# Side-chain swaps in a minibinder against a Pseudomonas DUF2790 domain-containing protein

The target was a DUF2790 domain-containing protein from Pseudomonas.

Target sequence: MRYALIAMAFALSGATQAANLKLNGEYGCEDQGTQQSRHVLMQNIVSDNPHYVAQRAEMRESLVNLSTYMCKPLTGEFKVMKRQGVYTQVKTGAGPMWVTE

Starting binder: DKKKKEILKKIKKIMEKNEKKVIKKVKKEKDPEKAFELVEEFFFEMMLEIAKIVKEGKGLSDEEKREAFKELHNLLRETVQELVKIIENQ

Co-folded model of the target and the binder:
Amino acid sequence: MRYALIAMAFALSGATQAANLKLNGEYGCEDQGTQQSRHVLMQNIVSDNPHYVAQRAEMRESLVNLSTYMCKPLTGEFKVMKRQGVYTQVKTGAGPMWVTE
Amino acid sequence: DKKKKEILKKIKKIMEKNEKKVIKKVKKEKDPEKAFELVEEFFFEMMLEIAKIVKEGKGLSDEEKREAFKELHNLLRETVQELVKIIENQ
Repeated sequence: MRYALIAMAFALSGATQAANLKLNGEYGCEDQGTQQSRHVLMQNIVSDNPHYVAQRAEMRESLVNLSTYMCKPLTGEFKVMKRQGVYTQVKTGAGPMWVTE
Repeated sequence: DKKKKEILKKIKKIMEKNEKKVIKKVKKEKDPEKAFELVEEFFFEMMLEIAKIVKEGKGLSDEEKREAFKELHNLLRETVQELVKIIENQ
């Protein structure tokens, strides 16, 4: 089974740890689901799978549109609220946001 | 607002049509890995359709575009979750 699609379909439980995370332009999204969709696109952009190689330019365009309309770039140091798999929720001035580490 | 609803309706119809097609393909596919590939292709193709809000919604405010994008993306995620459940029940 493909891991990225399964992760998108099922939320993973994570532990909360007190920490700060330094970010340098990573996109934070209010919904973890949005970050899951970004993760699927990012994984497929770097994939050698023949189904996706021909569509990389379109995948990058979709990733840019999703990130621009649903997310914000985060720069600075942010308090970690929780982690679930590859996703980390941080506290921002605009509220909690999910990033992919 | 009326233009936003028209764009949403158009894209939702495209998503419904393509969902019906992918359901048929998934139900015929005996290899679960290939079935998941079909769902992933559907997801990607629908993300491209949703992104057309940017081009077709030039008369919409940025907030209206963001709302429409969010609504369609949420619907797409729900649809993908249902498709994954179909594969898992086979």

Every structure and binding effect described here was predicted by computation, and none was measured.

## K70R, H73Y and V84I

In the starting binder, Lys70 lay against the target's Met70, His73 touched Thr34 and hydrogen-bonded to Ser37, and Val84 met Ala9. Put simply, the mutant was predicted to stick about as tightly as before, and the start remained the running best. Arg70 still met Met70, and Tyr73 kept the Ser37 bond while reaching Leu66 and Met70. Ile84 had no steady partner, so gains and losses may have cancelled.

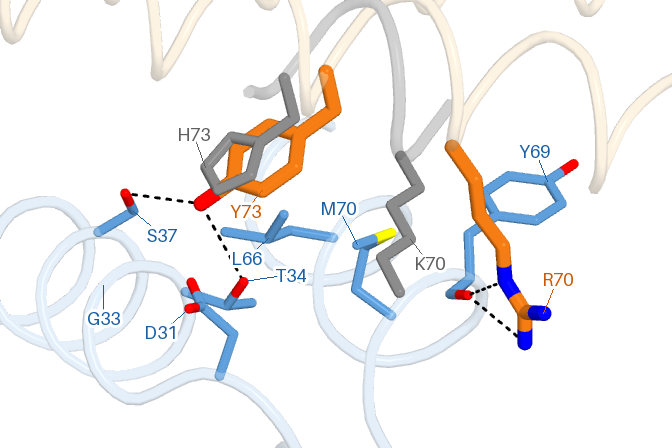
H73Y and K70R near the target's Ser37, Leu66 and Met70, with old side chains gray, new ones orange and target residues blue. In every panel, a dashed line is a polar contact in that particular model; a bond that most other predictions lack is treated as absent in the text.

## N74L

The binder's Asn74 only grazed the target's Asp31. With N74L, predicted binding was about as tight, and the swap was dropped. Leu74 found no lasting contact, so its greasy side chain probably added little.

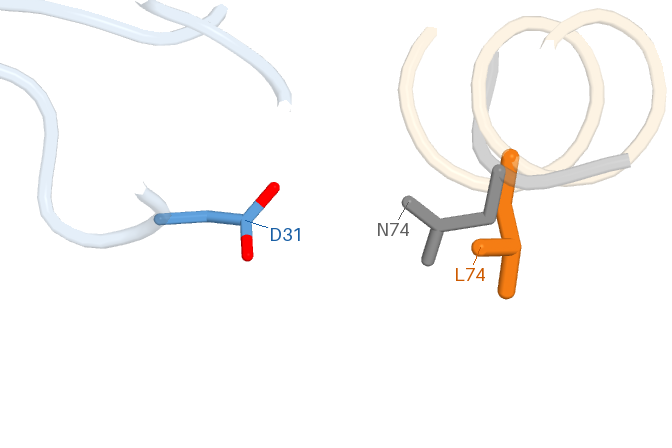
N74L beside the target's Asp31.

## H73Y and N74Y

His73 touched the target's Thr34 and Ser37, while Asn74 brushed Asp31. It would seem that this pair left predicted affinity far higher, and it became the running best. Tyr73 hydrogen-bonded to Thr34 and Ser37 and rested on Leu66 and Met70, and Tyr74 also covered Met70. Tyrosine plausibly suited this mixed patch, offering a hydroxyl to polar residues and a ring to greasy ones. H73Y had appeared earlier without a gain, so it could not take the credit alone.

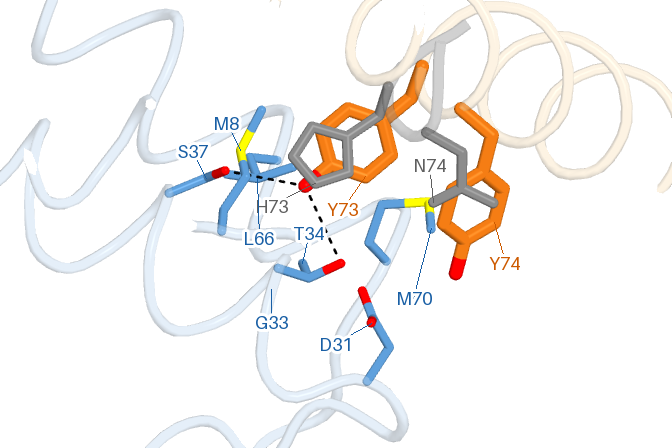
H73Y and N74Y near the target's Thr34, Ser37, Leu66 and Met70.

## F43L, R66W and K70Y

Phe43 contacted the target's Leu5, Met8 and Ser37. Arg66 lay along Tyr69 and hydrogen-bonded to the backbone of Thr68 and Tyr69, and Lys70 met Met70. Put simply, the mutant was predicted to stick far less tightly and was discarded. It could not be placed reliably on the target, so the cause remained unclear.

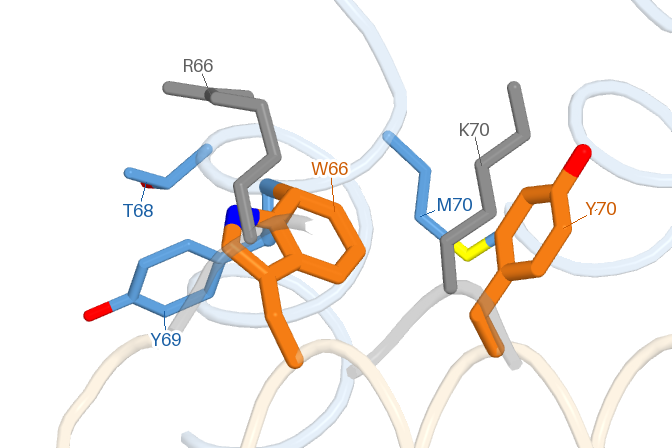
R66W and K70Y near the target's Thr68, Tyr69 and Met70.

## E41Q

The binder's Glu41 lightly touched the target's His51 and Gln55. With E41Q, the binder appeared to bind less tightly in the model, so glutamate stayed. Gln41 brushed only Gln55, and several contacts elsewhere disappeared. The negative charge may have helped near His51, though such faint contacts explained little.

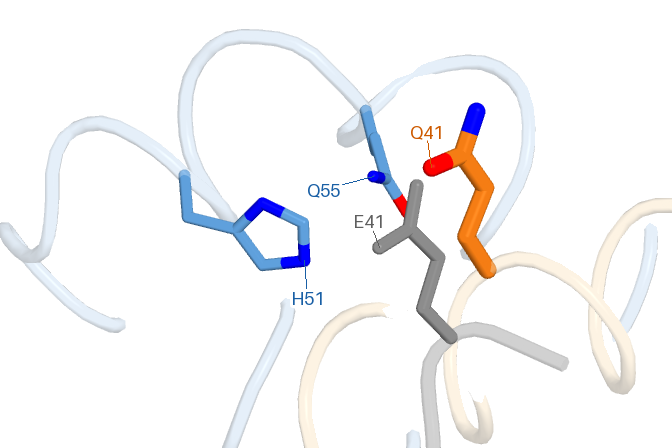
E41Q beside the target's His51 and Gln55.

## V54S, K55D and R66F

Val54 grazed the target's Tyr69, Lys55 hydrogen-bonded to Asn65, and Arg66 held the backbone of Thr68 and Tyr69. It would seem that these swaps left predicted affinity far lower, and none was kept. No trustworthy bound arrangement emerged. Phenylalanine could not supply arginine's hydrogen bonds, and aspartate put a negative charge near the target's Glu61, so either might have contributed.

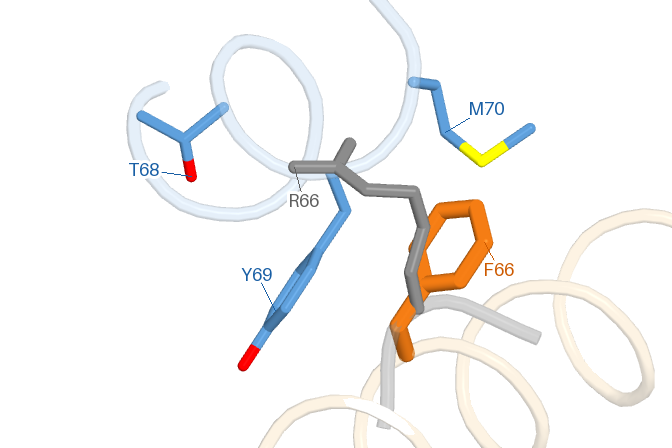
R66F near the target's Thr68, Tyr69 and Met70.

## F44L

The binder's Phe44 sat against the target's Leu41 and Met59. Put simply, F44L was predicted to make the binder stick more tightly, and it joined the running best. Leu44 contacted the target's Val40, Leu41, Asn44 and Tyr52, while the binder's Phe43 regained Val40 and Leu48 shifted onto Gln55 and Met59. A smaller, branched side chain probably nestled into this largely hydrophobic spot better than a rigid ring.

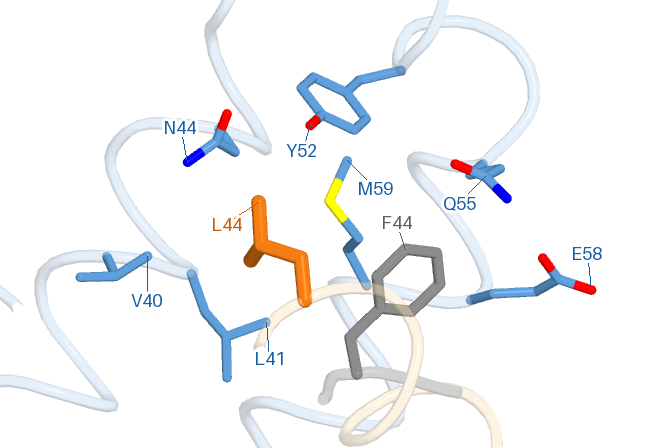
F44L among the target's Val40, Leu41, Asn44, Tyr52 and Met59.

## V54F and E88W

Val54 skimmed the target's Asn65 and Tyr69, and Glu88 had no steady partner. With both swaps, modelled binding was about as tight, and neither was retained. Trp88 reached the target's Phe10, while Phe54 made no lasting contact. The new aromatic pairing may have been too peripheral to matter.

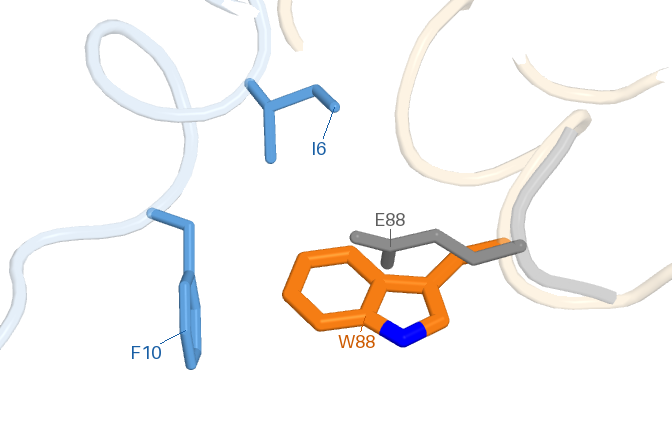
E88W near the target's Ile6 and Phe10.

## E19K, A51V and K70Q

Glu19 had no steady target contact, Ala51 touched the target's Ser62, and Lys70 lay on Met70. It would seem that the trio left predicted affinity about where it was, and the running best stood. Lys19 stayed out of contact, Val51 spread across Glu61, Ser62 and Asn65, and Gln70 added a hydrogen bond to the Tyr69 backbone. Extra contacts did not guarantee a gain.

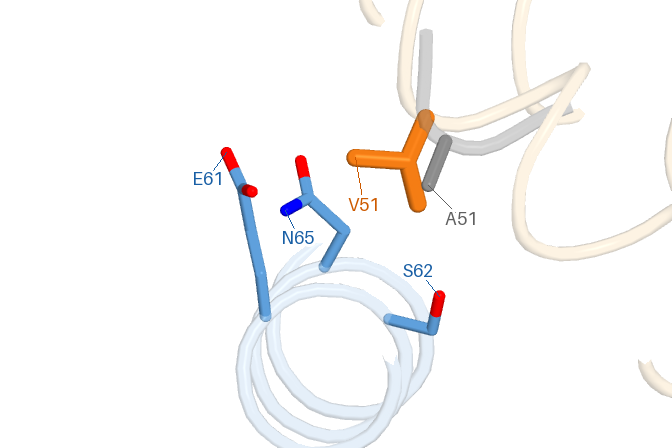
A51V against the target's Glu61, Ser62 and Asn65.

## F36Y, L44Y and V80I

Of these binder residues, only Leu44 steadily touched the target, at Val40, Leu41, Asn44 and Tyr52. Put simply, the mutant was predicted to stick far less tightly and was rejected. Tyr36 and Ile80 made no steady contacts. Tyr44 met only Leu41 and Met59, as phenylalanine had, and the binder's Phe43 lost Ser37 and Val40. The bulky ring was the likeliest cause, although it was not tested alone.

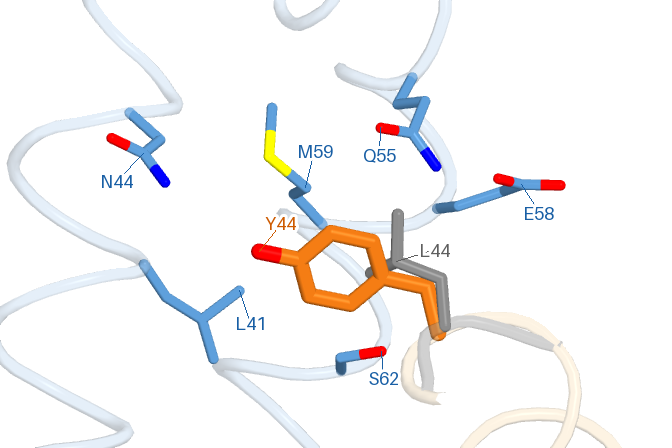
L44Y near the target's Leu41 and Met59, with the old binder laid onto the new pose.

## P32I and R66T

Pro32 made no steady target contact, while Arg66 lay on the target's Tyr69 and bonded to the backbone of Thr68 and Tyr69. With these swaps, computed binding was weaker, and both were dropped. Thr66 still touched Tyr69 but lost the hydrogen bonds, probably because it was too short. Ile32 remained out of contact, though replacing proline could have altered the binder's own helix.

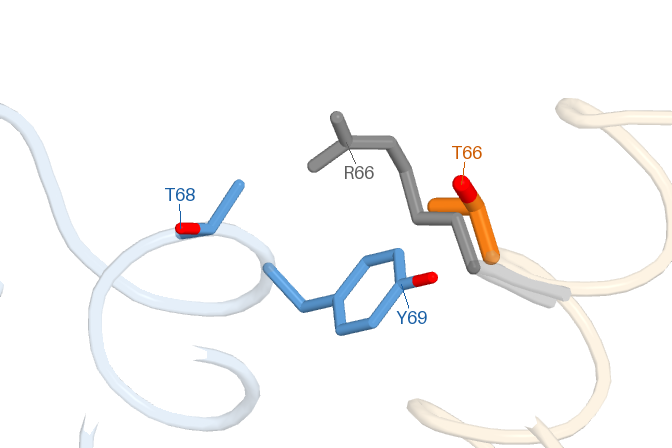
R66T beside the target's Thr68 and Tyr69.

## L48I and R77G

Leu48 contacted the target's Gln55, Glu58 and Met59. Arg77 formed a salt bridge with Asp31, touched Gly33 and hydrogen-bonded to Thr34. It would seem that the pair left predicted affinity lower, so it was set aside. Ile48 kept leucine's partners and added a backbone hydrogen bond to Ser62, whereas Gly77 lost every contact. That loss, along with glycine's tendency to loosen helices, was the more plausible explanation.

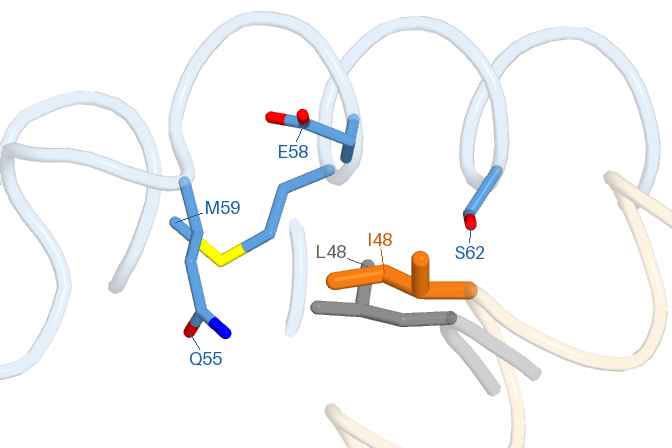
L48I among the target's Gln55, Glu58, Met59 and Ser62.

## L44Y, K70L and R77Q

Leu44 nestled among the target's Val40, Leu41, Asn44 and Tyr52, Lys70 met Met70, and Arg77 paired with Asp31. Put simply, the mutant was predicted to stick far less tightly and went no further. Its position on the target was too uncertain to read contacts from. Tyrosine at 44 and the missing charge at 77 both echoed earlier setbacks, but their effects could not be separated.

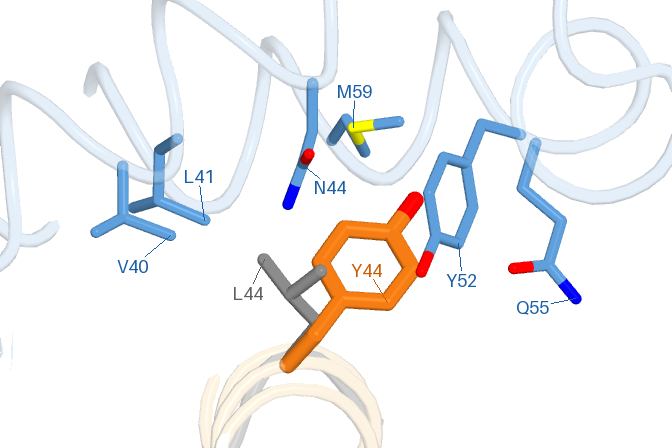
L44Y near the target's Val40, Leu41, Asn44 and Tyr52.

## V54I and Y74D

Val54 brushed the target's Asn65 and Tyr69, and Tyr74 covered Met70. With these swaps, predicted binding weakened, and the running best was unchanged. Ile54 had no steady contact, Asp74 scarcely reached Met70, and the binder's Arg66 and Arg77 each lost a hydrogen bond. A short, charged side chain was probably a poor substitute for a ring against methionine.

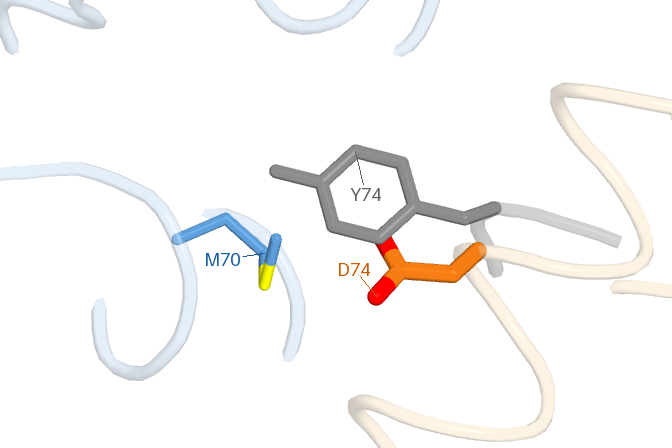
Y74D beside the target's Met70.

## L48I, A51V and K70Q

Leu48 touched the target's Gln55, Glu58 and Met59, Ala51 touched Ser62, and Lys70 touched Met70. It would seem that this combination left predicted affinity higher, and it became the running best. Ile48 kept Gln55 and Glu58, while the binder's Leu44 picked up Met59. Val51 spanned Glu61, Ser62 and Asn65, and Gln70 bonded to the Tyr69 backbone. Each swap had appeared before in a mutant that brought no gain, so they may have helped one another, or been masked by their earlier companions.

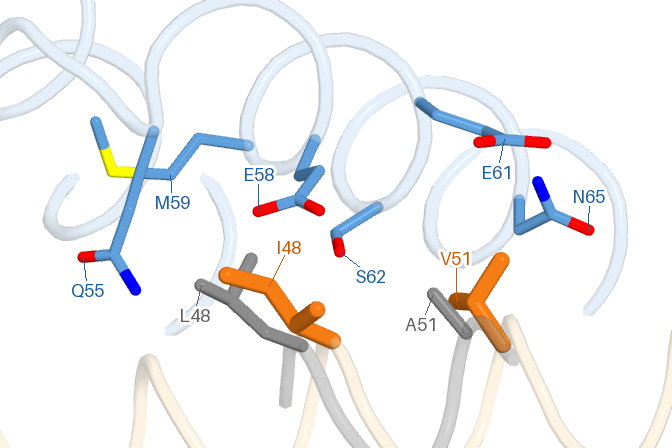
L48I and A51V along the target's Gln55, Glu58, Glu61, Ser62 and Asn65.

## E40F, K55Y and F69Y

Glu40 rested on the target's Val40, Lys55 formed a salt bridge with Glu61, and Phe69 contacted Asn65, Leu66, Tyr69 and Met70. Put simply, the mutant was predicted to stick far less tightly and was discarded. Phe40 lost its contact, and Tyr55 replaced the salt bridge with a hydrogen bond. The binder's new Tyr69 kept its partners and bonded to the Leu66 backbone. Losing the charge pair or burying a hydroxyl may have been costly, but no single cause stood out.

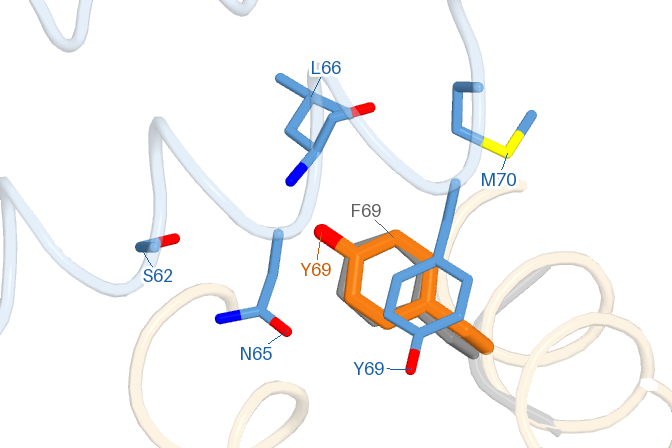
F69Y among the target's Asn65, Leu66, Tyr69 and Met70.

## K4L and K20Q

Lys4 and Lys20, on the binder's first helix, made no steady target contacts. With both swaps, expected binding was about as tight, and neither was adopted. The replacements also stayed clear of the target, which likely explained the indifference.

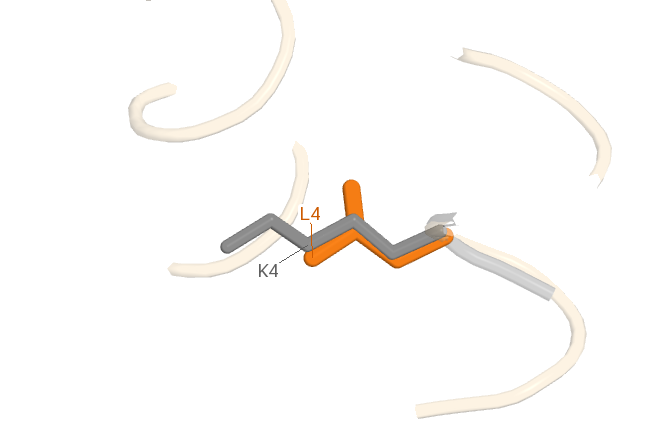
K4L, with no target residue close enough to be drawn.

## L75S

Leu75, on the binder's third helix, had no steady target partner. It would seem that L75S left predicted affinity about where it was, so leucine stayed. Ser75 made no lasting contact either, suggesting that this position mattered little to the interface.

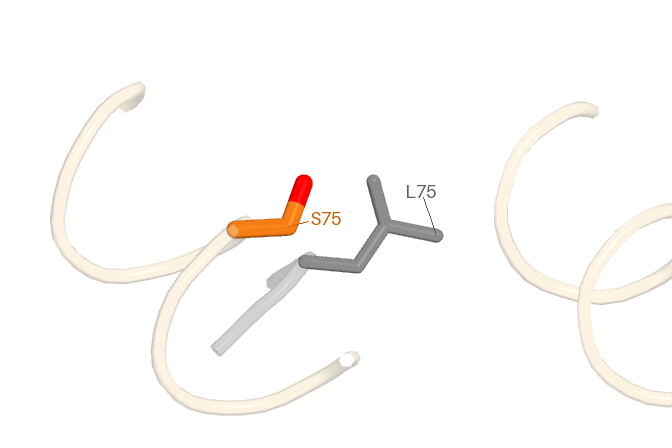
L75S, with no target residue near enough to be shown.

## The final design

The overall best carried F44L, L48I, A51V, K70Q, H73Y and N74Y, and was predicted to bind far more tightly than the start.

Final binder: DKKKKEILKKIKKIMEKNEKKVIKKVKKEKDPEKAFELVEEFFLEMMIEIVKIVKEGKGLSDEEKREAFQELYYLLRETVQELVKIIENQ

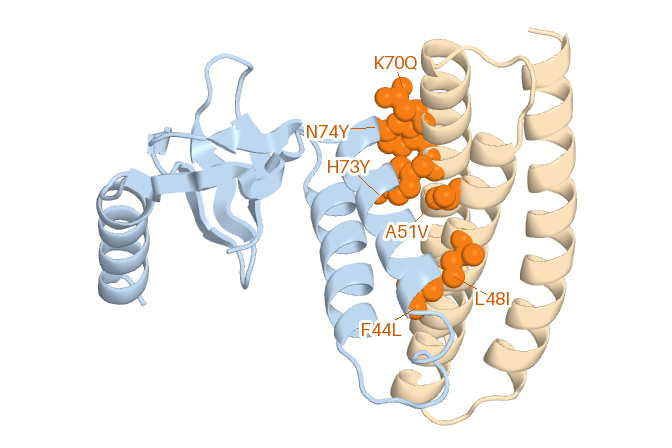
The whole final complex, with the target pale blue, the binder pale orange and the side chains that differ from the start as orange spheres.

## What this target wants from a binder

The binder's second and third helices carried the modelled interface. On the second, the predictions favored leucine at 44, against the target's Val40, Leu41, Tyr52 and Met59, and glutamate at 41, near His51. Each of these preferences was shown by a single swap. Branched hydrophobic residues at 48 and 51 were favored as a set with Gln70. Phe43 and Met47 supplied further packing, and Lys55 paired with the target's Glu61.

On the third helix, the predictions favored tyrosines at 73 and 74 together, which joined Phe69 around the target's Leu66 and Met70. Tyr73 also offered hydrogen bonds to Thr34 and Ser37. Arginines flanked this cluster, at 66 against the target's Tyr69 and at 77 opposite Asp31.

The predictions argued against aromatic rings at 44 and against neutralizing Glu41. Mutants that replaced Lys55, Arg66 or Arg77, or put aspartate at 74, also fared worse, though always with other swaps present. Changes away from the interface brought no evident predicted gain.